Target, flagellar assembly factor FliW from Chitinibacteraceae: METYNTPFGEIQVDPETVISFPSGLPGLPACKRFKLLHEDKPNPQVMWLQSLDDMAVFFNVIDSEILGLNYQITLSDEECAEIDMQDGDEAKLLLVLRRKEEGSSGIEANTQAPFVLNLRTRRALQKTGVRADVVFRNV

Starting nanobody (VHH), numbered sequentially along the chain: QLQLVESGGGLVQAGGSMRLSCAASRNSDIAGMGWHRQAPGKQRELVAKTYKGIIHIADSVKGRFTISRDNTKNTVYLQMNSLKVEDTAVYYCAANEPGSSDKYWGQGTQVTVSS

Predicted structure:
Amino acid sequence: METYNTPFGEIQVDPETVISFPSGLPGLPACKRFKLLHEDKPNPQVMWLQSLDDMAVFFNVIDSEILGLNYQITLSDEECAEIDMQDGDEAKLLLVLRRKEEGSSGIEANTQAPFVLNLRTRRALQKTGVRADVVFRNV
Amino acid sequence: QLQLVESGGGLVQAGGSMRLSCAASRNSDIAGMGWHRQAPGKQRELVAKTYKGIIHIADSVKGRFTISRDNTKNTVYLQMNSLKVEDTAVYYCAANEPGSSDKYWGQGTQVTVSS
Repeated sequence: METYNTPFGEIQVDPETVISFPSGLPGLPACKRFKLLHEDKPNPQVMWLQSLDDMAVFFNVIDSEILGLNYQITLSDEECAEIDMQDGDEAKLLLVLRRKEEGSSGIEANTQAPFVLNLRTRRALQKTGVRADVVFRNV
Repeated sequence: QLQLVESGGGLVQAGGSMRLSCAASRNSDIAGMGWHRQAPGKQRELVAKTYKGIIHIADSVKGRFTISRDNTKNTVYLQMNSLKVEDTAVYYCAANEPGSSDKYWGQGTQVTVSS
């Protein structure tokens, strides 16, 4: 367990739970280690992706499955290799949340730049330039 | 145990299109489904695979092939457009259970692209 001081308080991080972004993030290449934080309850819906390299860098995120959308993205051979996607692996798609301004209580998910996390390897990337292939299945 | 049944192969002219289907005998316990192909004298290679929310399309077919999955029917489809003679192969459906590297394979379906 390692201790970190975040804007939200002191946290203890099990090194085996650290998420590695081998290339960092677009515009933040030095931010390569992250911790996924959530509410302490059985089915948490509020999550943060906290950088362990720069404590001022964090994102409020949601699992795309919670949105109930058949949201899909396509990865190249190079991107699959970067997060070491192997047969039988599962990935989690995390979307950055932001509040719309101007007195709106609405929350907006950024579907154009998801985080892609391989659950087995805990390696991740941020996919940019996502094609708008959001498929809704109503049948 | 898990059975995969392919359909949709056959003969097609270069530049043509073809759609393959693969139905799984069981639902819900499948982490990913996809397609591999093997041309005569060559190694079997990945063509396209869909994981939960993630699609991997091999660079050799990017822009020409698309993969989709109907979870209600536990069926995966491969749409092949702008077919080339080099796409001639036996196409195998494959599936994995969560957390397992072991694959279930279909019997294969022949796709032959004539010039």

All structures and binding effects below were computed rather than measured, so however plausible, they remain predictions.

## Variant 1: Asn96Tyr

Asn96, in the binder's CDR3, lay against target Asp87. Replacing it with tyrosine left predicted binding unchanged. The ring kept that contact, while binder Lys49 gained a hydrogen bond to the backbone of target Gln86 and binder Tyr51 traded target Met85 for Glu90. These shifts apparently brought no net benefit, and the starting design remained the incumbent.

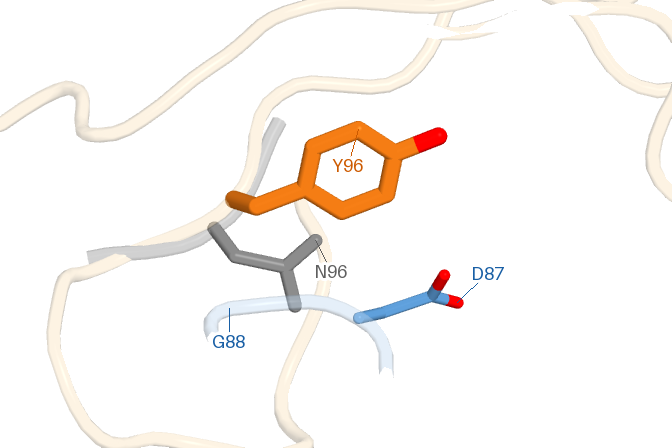
Asn96Tyr near target Asp87 and Gly88, with the old side chain in gray, the new one in orange and target residues in blue. Each close-up shows one of several predicted models, with close polar atoms joined by dashes; only those that persist from model to model count as bonds in the text.

## Variant 2: Ala58Phe

Binder Ala58, in CDR2, only grazed target Asp77. Phenylalanine here gave a predicted loss and was not kept. The complex could not be modelled with confidence, so the cause was uncertain, though the ring may have been too bulky for this position.

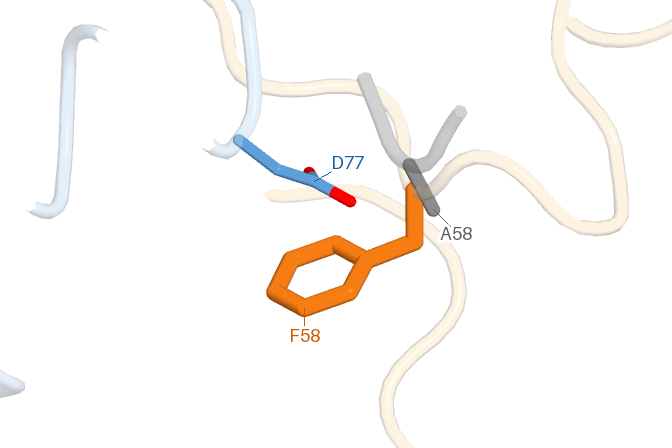
Ala58Phe beside target Asp77.

## Variant 3: Lys103Gln

Lys103 of CDR3 rested against target Asp87 and formed a salt bridge with it. With glutamine in its place, the variant scored about level with the incumbent, which stayed. Gln103 still touched Asp87 and hydrogen-bonded to it, suggesting that a neutral polar contact could stand in for the charge pair.

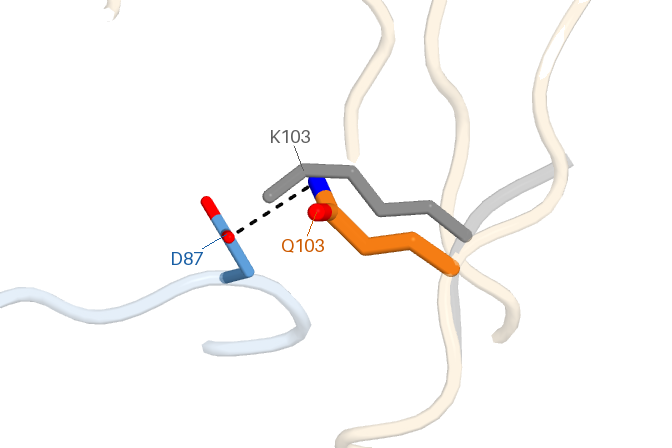
Lys103Gln with target Asp87.

## Variant 4: Lys52Tyr

This edit put tyrosine in place of CDR2 Lys52, the salt-bridge partner of target Glu65. Predicted binding was sharply reduced, and lysine was retained. No reliable pose emerged. Losing the charge pair was a likely cause, although a poor fit of the ring could also have contributed.

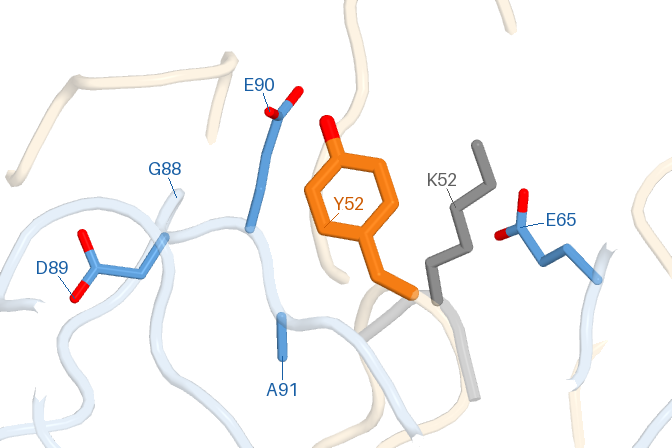
Lys52Tyr among target Glu65, Gly88, Asp89, Glu90 and Ala91.

## Variant 5: Ser100Arg

Ser100 in CDR3 made only glancing contact with target Asp87 and Gly88. Arginine made no appreciable difference to predicted binding and was not adopted. It stayed just as peripheral as serine, and its charge evidently found no partner.

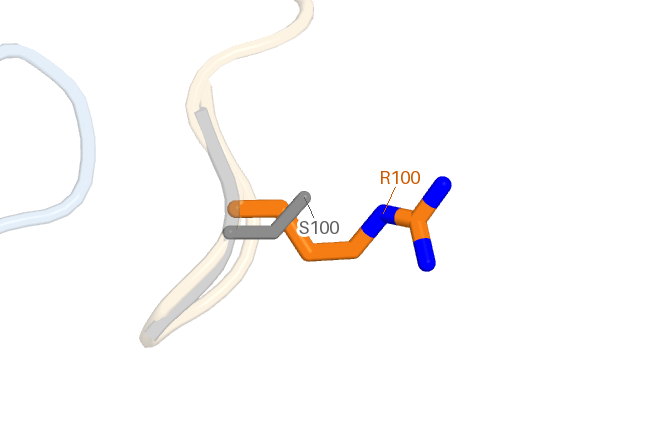
Ser100Arg, with no target residue near enough to be drawn.

## Variant 6: His56Ile

His56 of CDR2 hydrogen-bonded to target Asp77 and leaned on Cys80. The isoleucine variant was inferior by the score and was set aside. Its binding mode was uncertain, but a purely hydrocarbon side chain could not have kept the hydrogen bond, which may explain the loss.

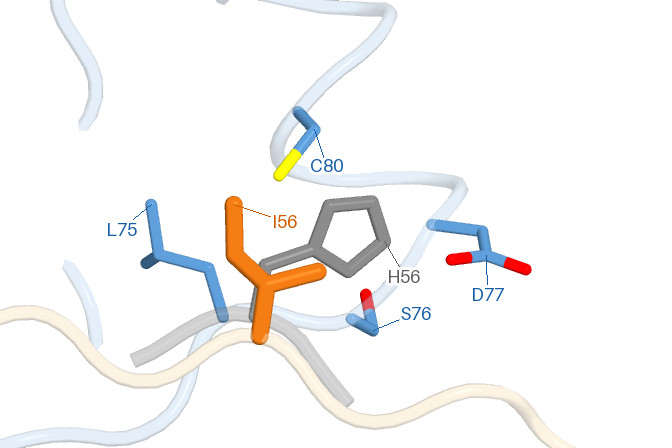
His56Ile alongside target Leu75, Ser76, Asp77 and Cys80.

## Variant 7: Tyr51Arg

CDR2 Tyr51, which sat against target Met85, was changed to arginine. The result was a predicted gain, and this variant became the incumbent.

Arg51 preserved the Met85 contact and added hydrogen bonds to the backbone of target Gln86 and Asp89. Arginine probably suited this loop because its aliphatic stem could still pack while its guanidinium tip donated hydrogen bonds to exposed carbonyls.

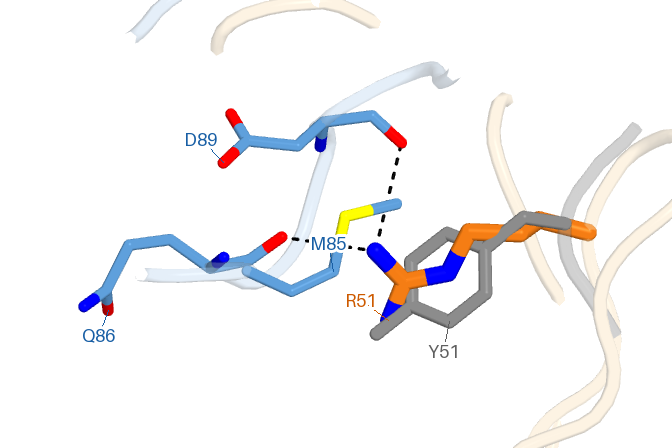
Tyr51Arg at the target loop containing Met85, Gln86 and Asp89.

## Variant 8: Asn96Lys

In the Arg51 incumbent, binder Asn96 still touched target Asp87. Lysine at this position made the design far less likely to bind, by the model, and was dropped. There was no trustworthy pose to inspect. Although lysine might seem a natural match for aspartate, binder Lys49 and Lys103 already paired with Asp87, and another positive charge may have crowded them.

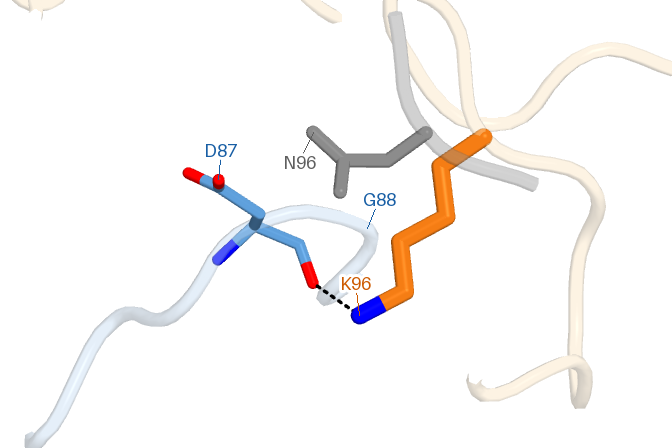
Asn96Lys near target Asp87 and Gly88.

## Variant 9: His56Ala

Binder His56, hydrogen-bonded to target Asp77 and in contact with both Asp77 and Cys80, was cut back to alanine. A large predicted loss followed, so histidine stayed. The model could not place the binder confidently. Alanine would give up the packing as well as the hydrogen bond, which might explain a steeper fall than with isoleucine, though the two were compared with different incumbents.

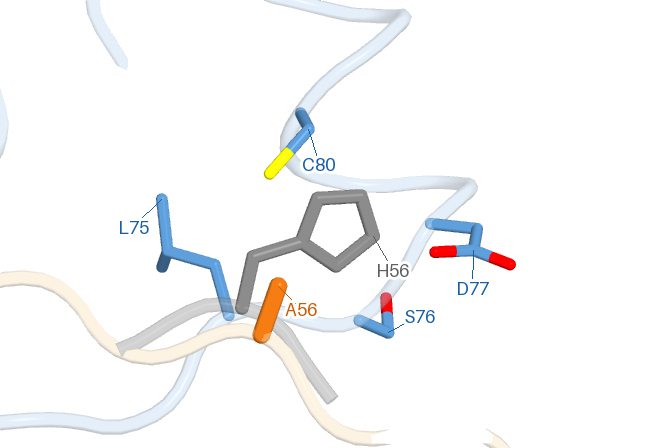
His56Ala with target Leu75, Ser76, Asp77 and Cys80.

## Variant 10: Ser100Phe

Phenylalanine replaced binder Ser100, on the fringe of target Asp87 and Gly88. The edit was predicted to diminish binding and was not carried forward. Phe100 hardly reached those residues either, so the contacts did not explain the result.

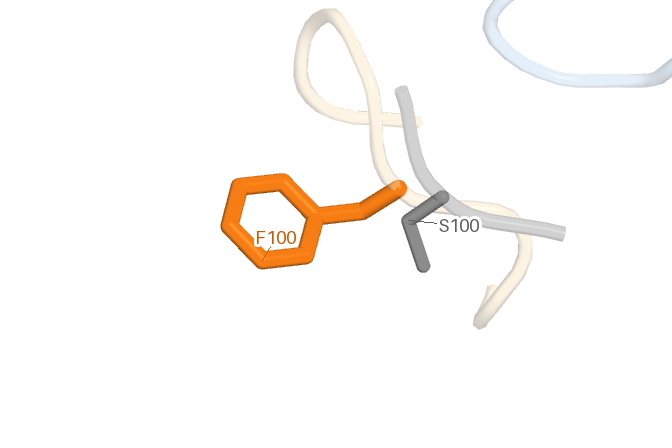
Ser100Phe, with no target residue within drawing range.

## Variant 11: Lys49His

Lys49 in CDR2 formed a salt bridge with target Asp87. Exchanging it for histidine improved predicted binding, making Tyr51Arg + Lys49His the incumbent.

His49 lay against Asp87 and hydrogen-bonded to its backbone, and binder Arg51 gained the same kinds of contact with that residue. Binder Ile54 shifted from target Leu93 to Ile73. A compact, largely neutral ring may have let the target loop settle closer to Arg51, outweighing the lost salt bridge.

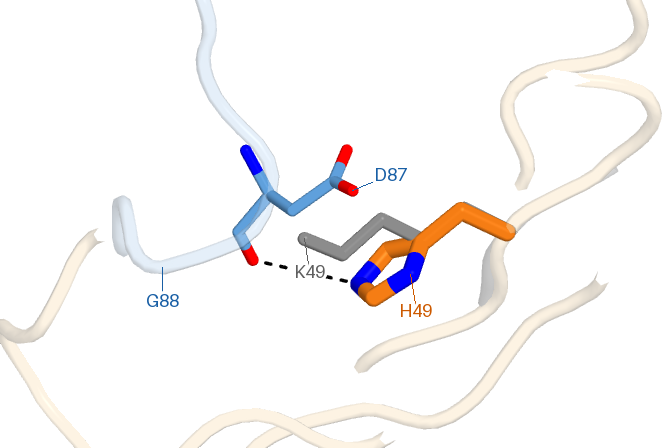
Lys49His beside target Asp87 and Gly88.

## Variant 12: Asn96His

With His49 in place, binder Asn96, still against target Asp87, was changed to histidine. Predicted binding was essentially unchanged, and the incumbent stood. His96 touched both Asp87 and Gly88, binder His36 gained a hydrogen bond to Asp87, and binder Ile54 regained target Leu93. The backbone hydrogen bond between binder Gly99 and target Gly88 disappeared, perhaps cancelling those additions.

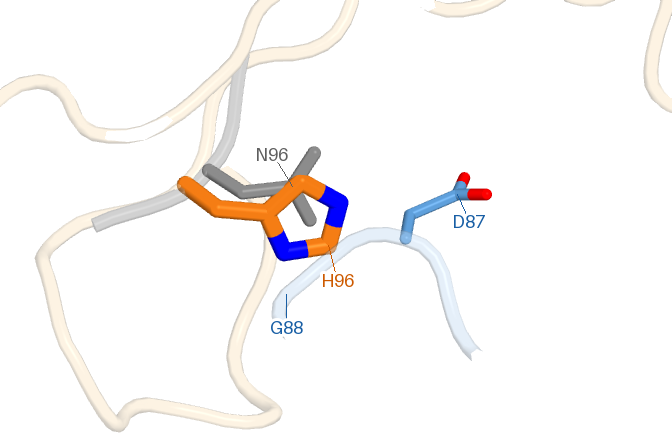
Asn96His with target Asp87 and Gly88.

## Variant 13: Ile55Tyr

Ile55 of CDR2 paired its backbone with those of target strand residues Ile73 and Leu75, while its side chain rested on Gln72 and Thr74. Tyrosine here was inferior by the score and was not kept.

Tyr55 held those contacts and added a hydrogen bond to Gln72, and new contacts appeared at target Asp87 and Gly88. However, binder Ile54 lost target Ile73 and Ala91, and binder Ile57 lost its backbone hydrogen bond with Leu75. The larger ring seemed to loosen its neighbours' fit along the strand.

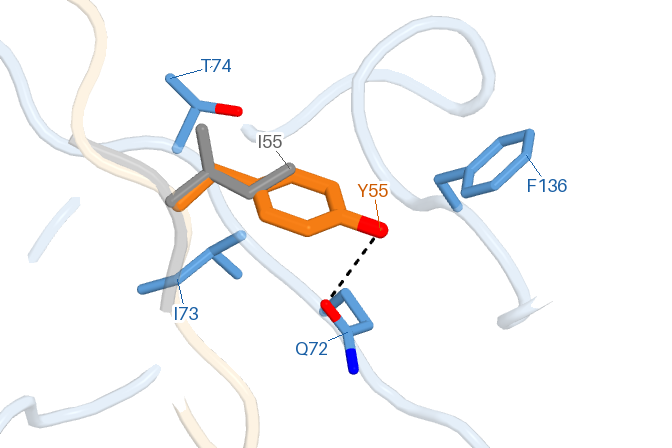
Ile55Tyr near target Gln72, Ile73, Thr74 and Phe136.

## Variant 14: Asn96Arg

Arginine took the place of binder Asn96, next to target Asp87. This reduced predicted binding, and asparagine was retained. Arg96 touched Asp87 without forming a salt bridge, binder Arg51 lost its hold on that residue, and the hydrogen bond from binder His49 moved to the backbone of target Gly88. As with lysine, a long cation here probably competed with residues already engaging the loop.

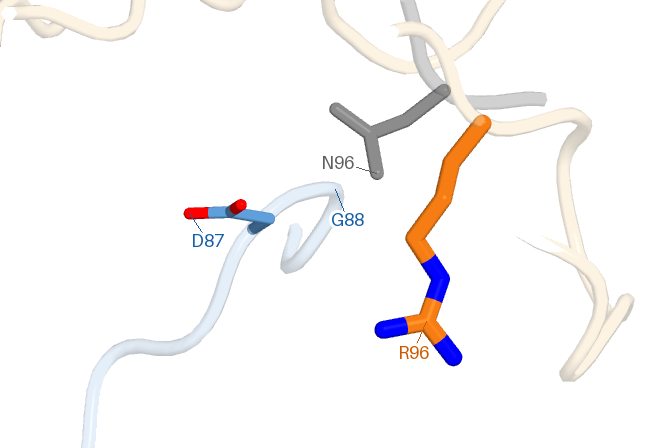
Asn96Arg beside target Asp87 and Gly88.

## Variant 15: Ser100Thr

Binder Ser100 by now only brushed target Gly88. Threonine produced neither a predicted gain nor a loss, leaving the incumbent in place. It made the same faint contact, as might be expected of a conservative edit at the rim. Binder Arg51 lost its hydrogen bond to the backbone of target Asp87 at no evident cost.

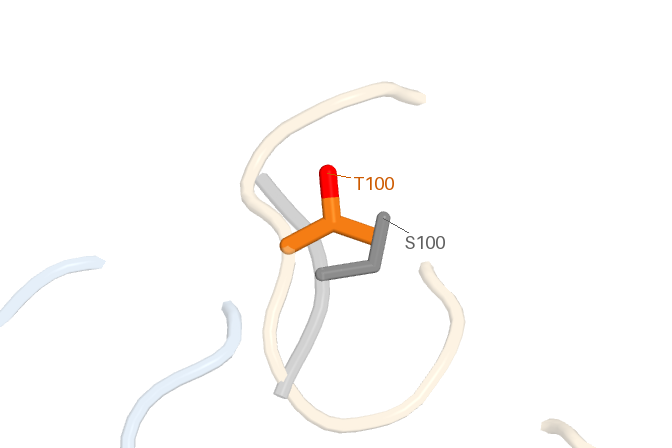
Ser100Thr, with no target residue close enough to appear.

## Variant 16: His49Ala

Binder His49, which lay against target Asp87 and hydrogen-bonded to its backbone, was trimmed to alanine. By the model, this variant was less likely to bind, so histidine remained. Ala49 scarcely reached Asp87, binder Ile54 lost target Ile73 and Ala91, and binder Gly99 lost its backbone bond to target Gly88. The benefit of Lys49His therefore seemed to depend on the ring itself, beyond any effect of removing a charge.

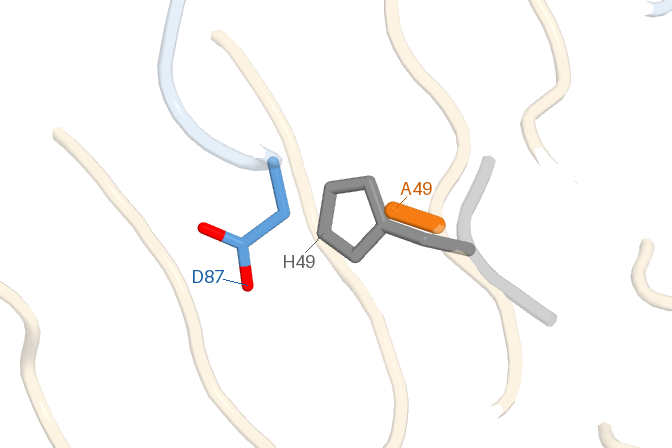
His49Ala with target Asp87.

## Variant 17: Gly53Phe

Gly53 in CDR2 met the target only through a backbone hydrogen bond with Ile73. Phenylalanine was predicted to boost binding, and the edit joined the incumbent.

Phe53 kept the backbone bond and laid its ring against target Glu65 and Leu93, while the backbone of binder Arg51 gained a hydrogen bond to target Gln72. The ring likely filled space that glycine had left empty, covering nonpolar surface without disturbing the strand pairing.

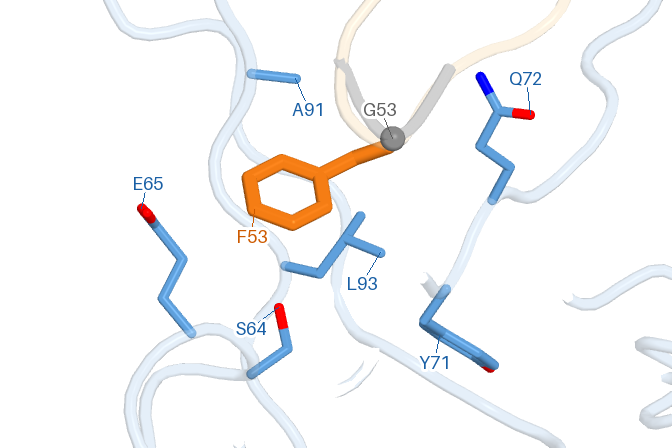
Gly53Phe among target Ser64, Glu65, Tyr71, Gln72, Ala91 and Leu93.

## Variant 18: Arg51Pro

Binder Arg51 touched target Met85 and Asp87, hydrogen-bonded to the backbone of Gln86, Asp87 and Asp89, and reached Gln72 through its own backbone. Proline caused a large predicted loss and was rejected.

Pro51 kept only Met85. Binder His49 gained a hydrogen bond to Asp87, but binder Thr50 lost target Gln72 and binder Ile57 lost target Thr74 and Leu75. Proline lacks both the guanidinium and a backbone NH, and its rigid ring may also have distorted CDR2.

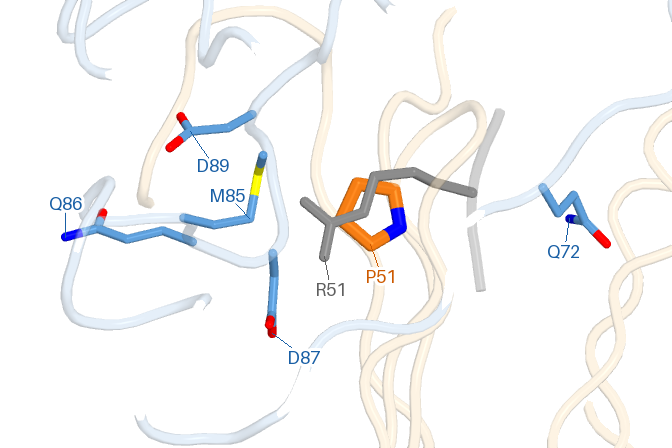
Arg51Pro with target Gln72, Met85, Gln86, Asp87 and Asp89.

## The best design

Variant 17, carrying Lys49His + Tyr51Arg + Gly53Phe, was the best overall. It was far superior to the start by the score, and its interface was predicted with confidence.

Its sequence: QLQLVESGGGLVQAGGSMRLSCAASRNSDIAGMGWHRQAPGKQRELVAHTRKFIIHIADSVKGRFTISRDNTKNTVYLQMNSLKVEDTAVYYCAANEPGSSDKYWGQGTQVTVSS

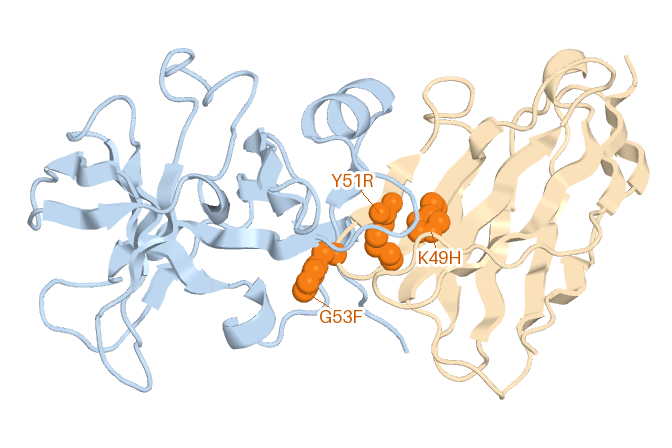
The whole final complex, with the target in pale blue, the binder in pale orange and the side chains that differ from the start as orange spheres.

## What FliW wants from a binder

The predictions favored an interface carried mainly by CDR2. The backbones of binder Phe53, Ile55 and Ile57 paired with the target strand at Ile73 and Leu75, and binder Ile54 added hydrophobic contact with Ile73, Leu75 and Ala91. An aromatic ring suited position 53, where it reached target Leu93, whereas isoleucine was preferred to tyrosine at 55. Polar anchors flanked this segment: binder Lys52 offered a positive charge to target Glu65, and binder His56 a hydrogen-bonding ring to target Asp77.

At the target loop from Met85 to Asp89, the model favored arginine at binder position 51 for hydrogen bonds to the backbone, and histidine at 49 for packing against Asp87. CDR3 offered some latitude but no predicted gain. Position 103 accepted lysine or glutamine, 96 accepted asparagine, tyrosine or histidine, and 100 accepted serine, threonine or arginine.

The predictions argued against lysine or arginine at 96, despite the acidic loop nearby. They also disfavored the aromatic residues tried at 52, 55, 58 and 100, small or aliphatic replacements for the histidines at 49 and 56, and proline at 51.